The target is a nuclease domain-containing protein from Dyella, possibly just one domain of it. Its site is a largely helical surface, where nonpolar side chains lie among polar and charged ones.

Target sequence: MKRSTPIARTAMKRSSRPKMTPARKAAAGEDCTLNVAGVCNYNAETVILAHFRWLGDCGGSMKPTDLQAAYGCSECNRWTDSPTPAERNATYESDRNFYALRAMVRTQLRMVAKGIIQVKGVAA

We start from a 68-residue minibinder with two helices: SPAAFQRAFFRIVSVMILRDAEAAFARSKKEGITLDEIEEELEPKAFKIYRVFERELDRLRRAARRAQ

A model of the two together, with the target as the first chain:
Amino acid sequence: MKRSTPIARTAMKRSSRPKMTPARKAAAGEDCTLNVAGVCNYNAETVILAHFRWLGDCGGSMKPTDLQAAYGCSECNRWTDSPTPAERNATYESDRNFYALRAMVRTQLRMVAKGIIQVKGVAA
Amino acid sequence: SPAAFQRAFFRIVSVMILRDAEAAFARSKKEGITLDEIEEELEPKAFKIYRVFERELDRLRRAARRAQ
Repeated sequence: MKRSTPIARTAMKRSSRPKMTPARKAAAGEDCTLNVAGVCNYNAETVILAHFRWLGDCGGSMKPTDLQAAYGCSECNRWTDSPTPAERNATYESDRNFYALRAMVRTQLRMVAKGIIQVKGVAA
Repeated sequence: SPAAFQRAFFRIVSVMILRDAEAAFARSKKEGITLDEIEEELEPKAFKIYRVFERELDRLRRAARRAQ
């Protein structure tokens, strides 16, 4: 039946990106930047600045700044904090760090683009 | 500790992202490149550093668990 299915080798890597409308980007709406595969609900209305709580500290009273955080939807945020037993598989810890790093890049890029963050002490 | 090491990594990477983002964004405005394309330029840099740190973090976690 599906003999004409082409092989989209590079497109498979890029298929992890959701489709975004120009209005959503122009409105500066906060789309989820974690986009955890099979978890993300792609609902911008649930997006918050989610702090990376698993990164804790020695004193227990220090909090991450907004730089140790990302715009995440409710389901992606839940996944990083309280995964289900099925979600906590052999690659979970590695995947969590990967998605957090990618989301941090995307979130900070948007903050710089909007002028919310300046690089202190660097003129370039 | 492994937790302290992981926190230090994310702090260092955060500083690097901010420095590279301003430069890439300036190029993007000049050339009309989208934010998605800038992300594709910056993520590989971060990922290279991440792989090195992940290996060291894993070694630290294994050592800490065997000591307990």

Nothing here is measured: the structures are computed, and every verdict on binding comes from a predicted score for the interface. Each replacement is made in the binder, on the running best.

## Round 1

We begin with E22L in helix 1, where the glutamate rests against target V119. The replacement is computed to be strongly unfavorable. No reliable pose emerges, so contacts cannot explain it; perhaps this position needs a polar tip.

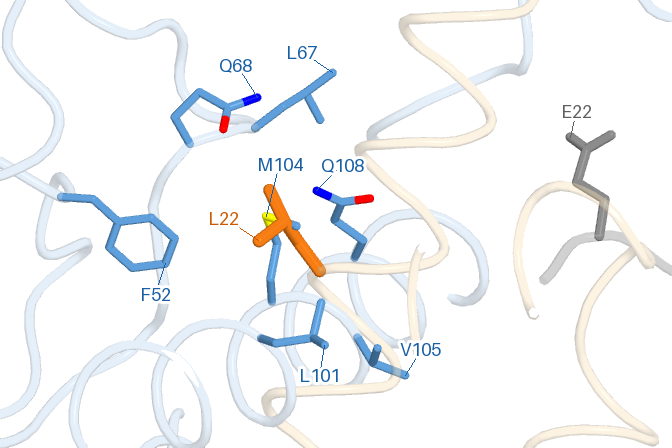
E22L overlaid on the earlier pose near target L67, M104 and Q108, with the old side chain gray, the new one orange and target residues blue. In every panel, a dashed line is a polar contact in that particular model; the text follows the consensus of the predictions, so the two can differ.

## Round 2

Next comes F10L+E40D. In helix 1, F10 sits among target L55, N97, A100, L101 and M104; E40, in helix 2, has no lasting contact. The pair is inferior by the score. Leucine reaches only target L55, Q68 and M104, while D40 stays clear. Lost packing is the likely cost, though the two replacements are entangled.

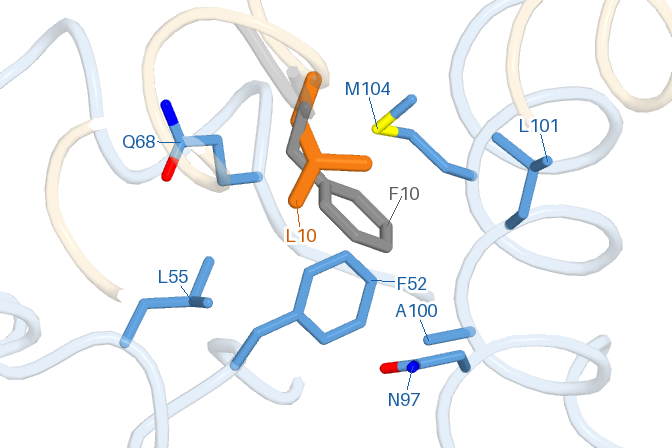
F10L among target L55, Q68, N97, L101 and M104.

## Round 3

S14W replaces a helix 1 serine that touches target L67 and hydrogen-bonds to Q108. By the score, it is far inferior. The binder finds no convincing placement, plausibly because tryptophan is too bulky here.

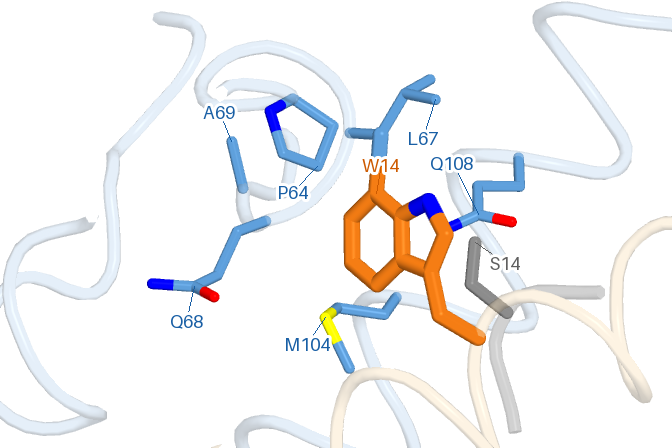
S14W beside target L67, Q68 and Q108.

## Round 4

Now F10L comes alone, removing the ring that spans target L55 to M104. This is computed to be unfavorable. Leucine holds only target L55, suggesting that nonpolar character is insufficient without the ring's breadth.

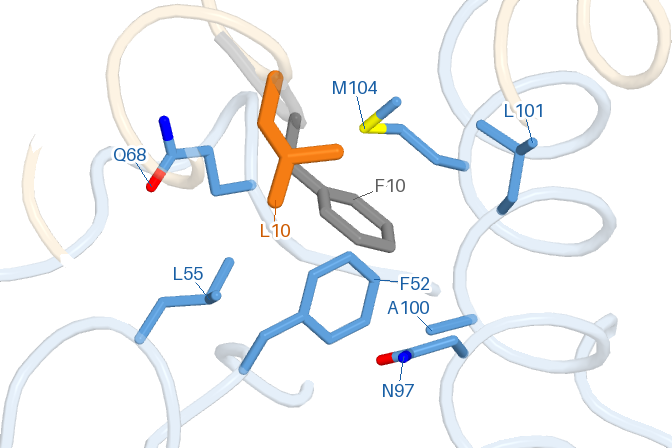
F10L with target L55, A100, L101 and M104.

## Round 5

I17A shortens a helix 1 side chain lying against target M104, V105 and Q108. The variant is inferior by the score. Alanine merely grazes V105 and Q108, and binder F10 and Y50 both lose target L101. Despite new contacts elsewhere, isoleucine seems to support the surrounding packing.

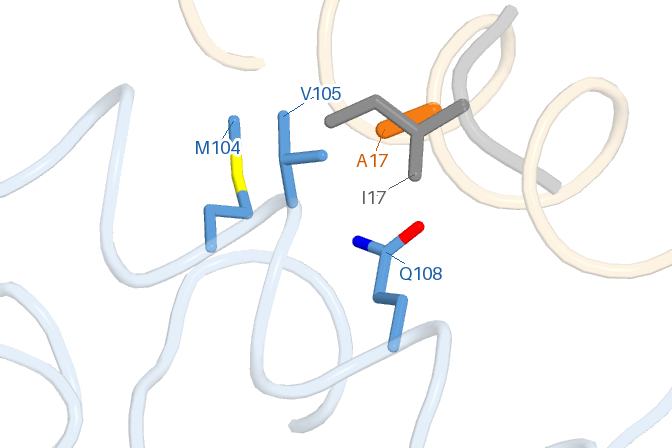
I17A facing target M104, V105 and Q108.

## Round 6

In helix 2, A46P replaces an alanine nestled against target L101. The change is computed to be highly unfavorable, with no dependable pose. Proline lacks a backbone amide hydrogen and probably disrupts the helix.

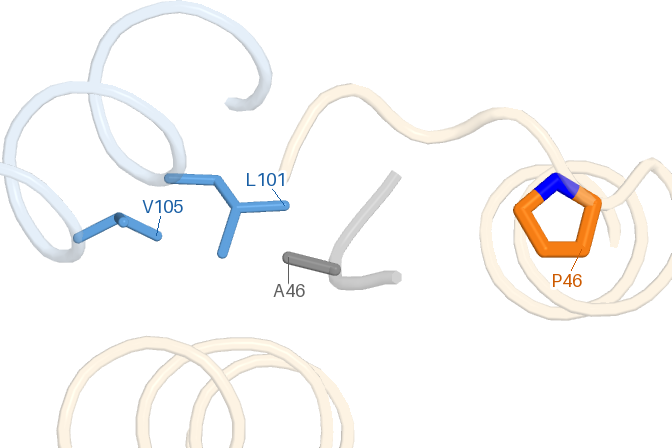
A46P overlaid on the earlier pose, near target L101 and V105.

## Round 7

F10L+D36W changes the ring beside target L55 and M104, plus a helix 2 aspartate with no steady partner. The score marks it far inferior, and its placement is uncertain. F10L alone costs less, so the tryptophan may add harm, though contacts cannot show how.

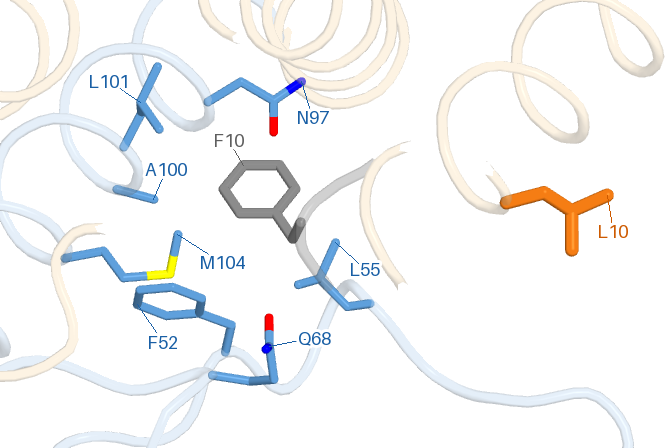
F10L overlaid on the earlier pose, among target L55, L101 and M104.

## Round 8

A4R+I17G alters two helix 1 residues: A4, without a regular contact, and I17, against target M104, V105 and Q108. Together they are computed to be very unfavorable, yielding no trustworthy pose. Glycine removes the side chain and may loosen the helix, but arginine's share is unknown.

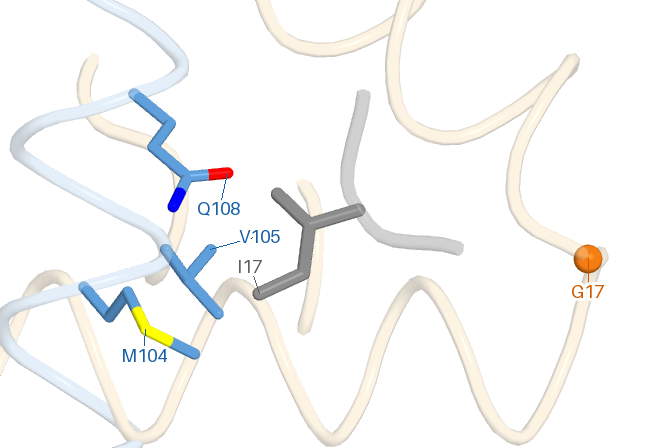
I17G overlaid on the earlier pose, opposite target M104, V105 and Q108.

## Round 9

E39D+E43S shortens two helix 2 glutamates. E39 leans on target R106 and L109; E43 touches V105 and forms a salt bridge with R106. The result is inferior by the score. Both new residues only brush the target, and the bridge disappears, suggesting that reach matters here.

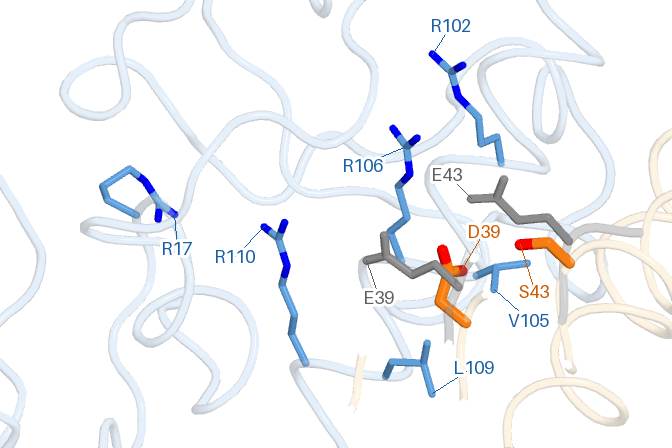
E39D+E43S near target V105, R106 and L109.

## Round 10

E39F puts a ring where glutamate meets target R106 and L109. It is computed to be unfavorable. Phenylalanine keeps both and adds V105, while binder L18 loses target L67. A rigid, nonpolar ring may suit this arginine-lined edge poorly.

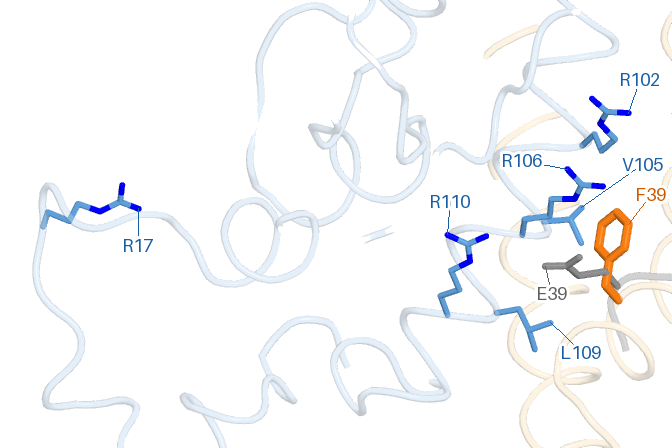
E39F beside target V105, R106, L109 and R110.

## Round 11

E39M+L42F changes that same neighbor of target R106 and L109, along with a helix 2 leucine skimming V105 and L109. The score is essentially unchanged, and neither replacement is kept. Methionine adds target R110, and phenylalanine settles against V105 and L109. However, binder L35, A46 and Y50 lose contacts, possibly cancelling the gains.

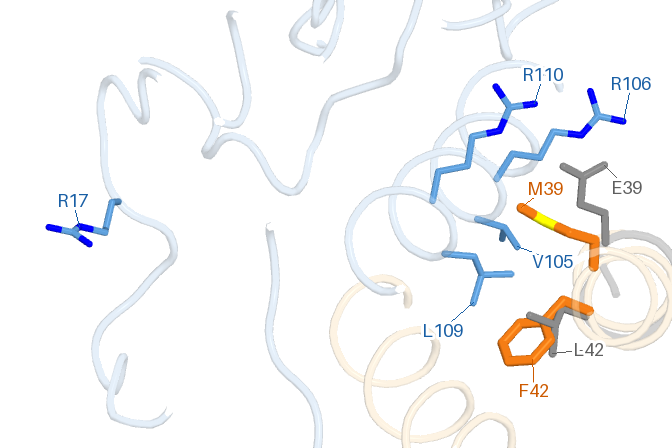
E39M+L42F with target V105, R106, L109 and R110.

## Round 12

Back in helix 1, we have R11H+F25R. R11 hardly reaches target Q68, and F25 rests on A113. The pair is computed to be about neutral and is not retained. Histidine meets target P64, while arginine contacts V112 and A113, its long carbon chain perhaps standing in for the ring.

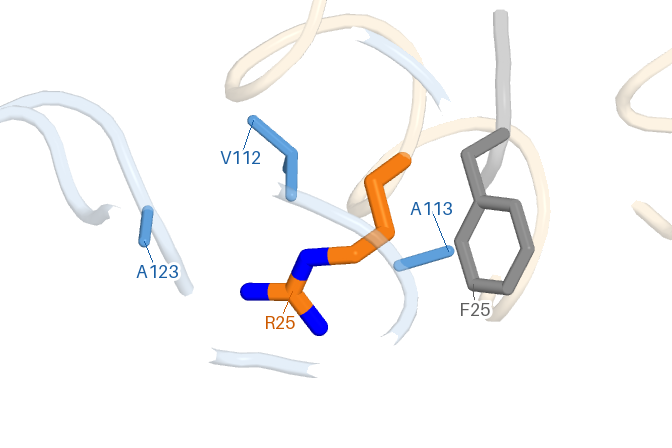
F25R near target V112 and A113.

## Round 13

L35E+Y50F changes two helix 2 residues: L35 touches target L109, and Y50 lies against N97 and L101. This design is far superior by the score and becomes the running best. Glutamate just grazes target L109 and A113; phenylalanine keeps N97 and L101 and adds F98. Dropping the hydroxyl may suit this nonpolar patch, and an acid may suit the nearby arginines, but neither replacement can claim the credit alone.

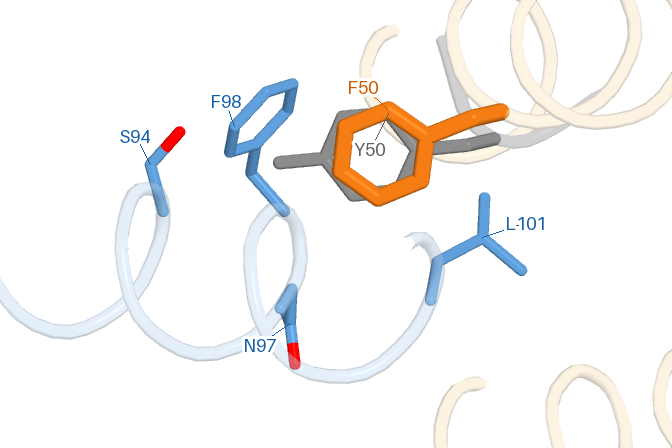
Y50F among target N97, F98 and L101.

## Round 14

E22Y follows. In the new running best, E22 contacts target V112, Q118 and V119 and hydrogen-bonds to the V119 backbone. The replacement is computed to be unfavorable. Tyrosine touches target V112, V122 and A123, bonding instead to the I117 backbone. Since leucine also loses ground here, glutamate's flexible, charged side chain may fit this loop better.

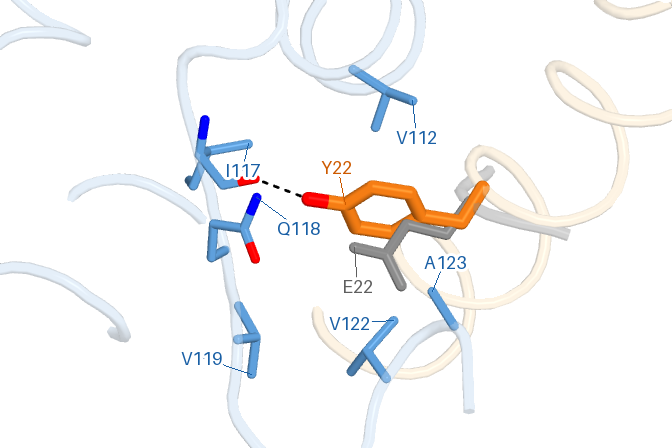
E22Y beside target V112, I117, V119 and V122.

## Round 15

Q6L replaces a helix 1 glutamine that touches target L55 and hydrogen-bonds to N97. By the score, the variant is inferior. Leucine contacts both but cannot make the hydrogen bond, a likely cost. Binder F10, V13 and I17 each lose a contact too, although others appear elsewhere.

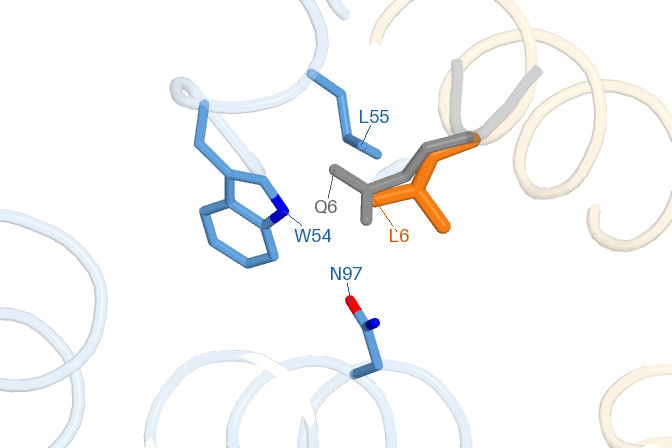
Q6L near target W54, L55 and N97.

## Round 16

F50A removes the helix 2 ring lying against target N97, F98 and L101. This is computed to be severely unfavorable. Alanine scarcely reaches F98 and L101, probably leaving a gap. That argues for bulk here, without settling phenylalanine against tyrosine.

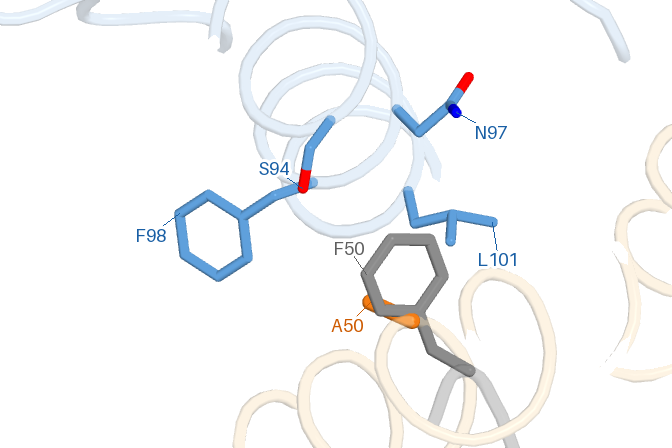
F50A facing target N97, F98 and L101.

## Round 17

E39Q swaps acid for amide at a helix 2 position now touching only target R106. It is superior by the score and is carried forward. Glutamine keeps that contact, and binder E35 gains a salt bridge with target R110, while binder V13 loses target L101. Keeping length and polarity while shedding charge may free R110 to pair with E35.

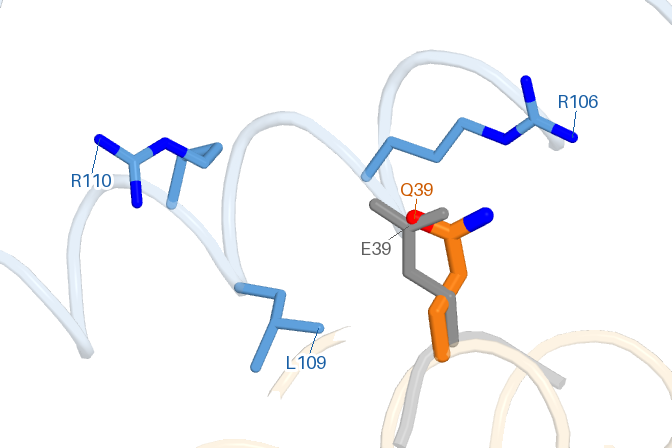
E39Q with target R106, L109 and R110.

## The design and its target

The overall best carries L35E+E39Q+Y50F. It is far superior to the start by the score, and its interface is predicted with confidence.

Final sequence: SPAAFQRAFFRIVSVMILRDAEAAFARSKKEGITEDEIQEELEPKAFKIFRVFERELDRLRRAARRAQ

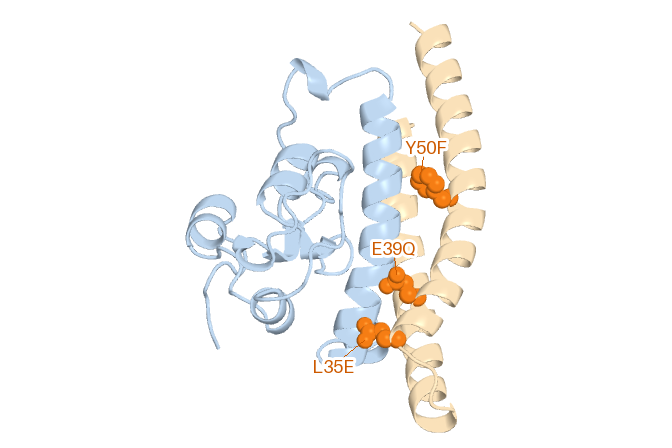
The final complex, with the target pale blue, the binder pale orange and side chains that differ from the start as orange spheres.

What does this target want? The predictions favor a well-filled nonpolar center: binder F10 over target L55, L101 and M104, I17 against M104 and V105, and an aromatic ring at binder position 50 against F98 and L101.

Around that center, they favor polar side chains of suitable reach. Binder Q6 hydrogen-bonds to target N97, a small S14 fits beside target L67, and E22 lies along target V119. Facing the target's arginines, the preferred arrangement is a neutral Q39 between binder E35 and E43, which pair with R110 and R106 respectively, though neither acid is tested alone.

The predictions discourage shrinking binder residues 10, 17 or 50, shortening 39 and 43 together, and placing tryptophan at 14 or proline at 46. They also disfavor trading the polar residues at 6, 22 or 39 for leucine or a ring, as tried here, even when the new side chain touches more of the target.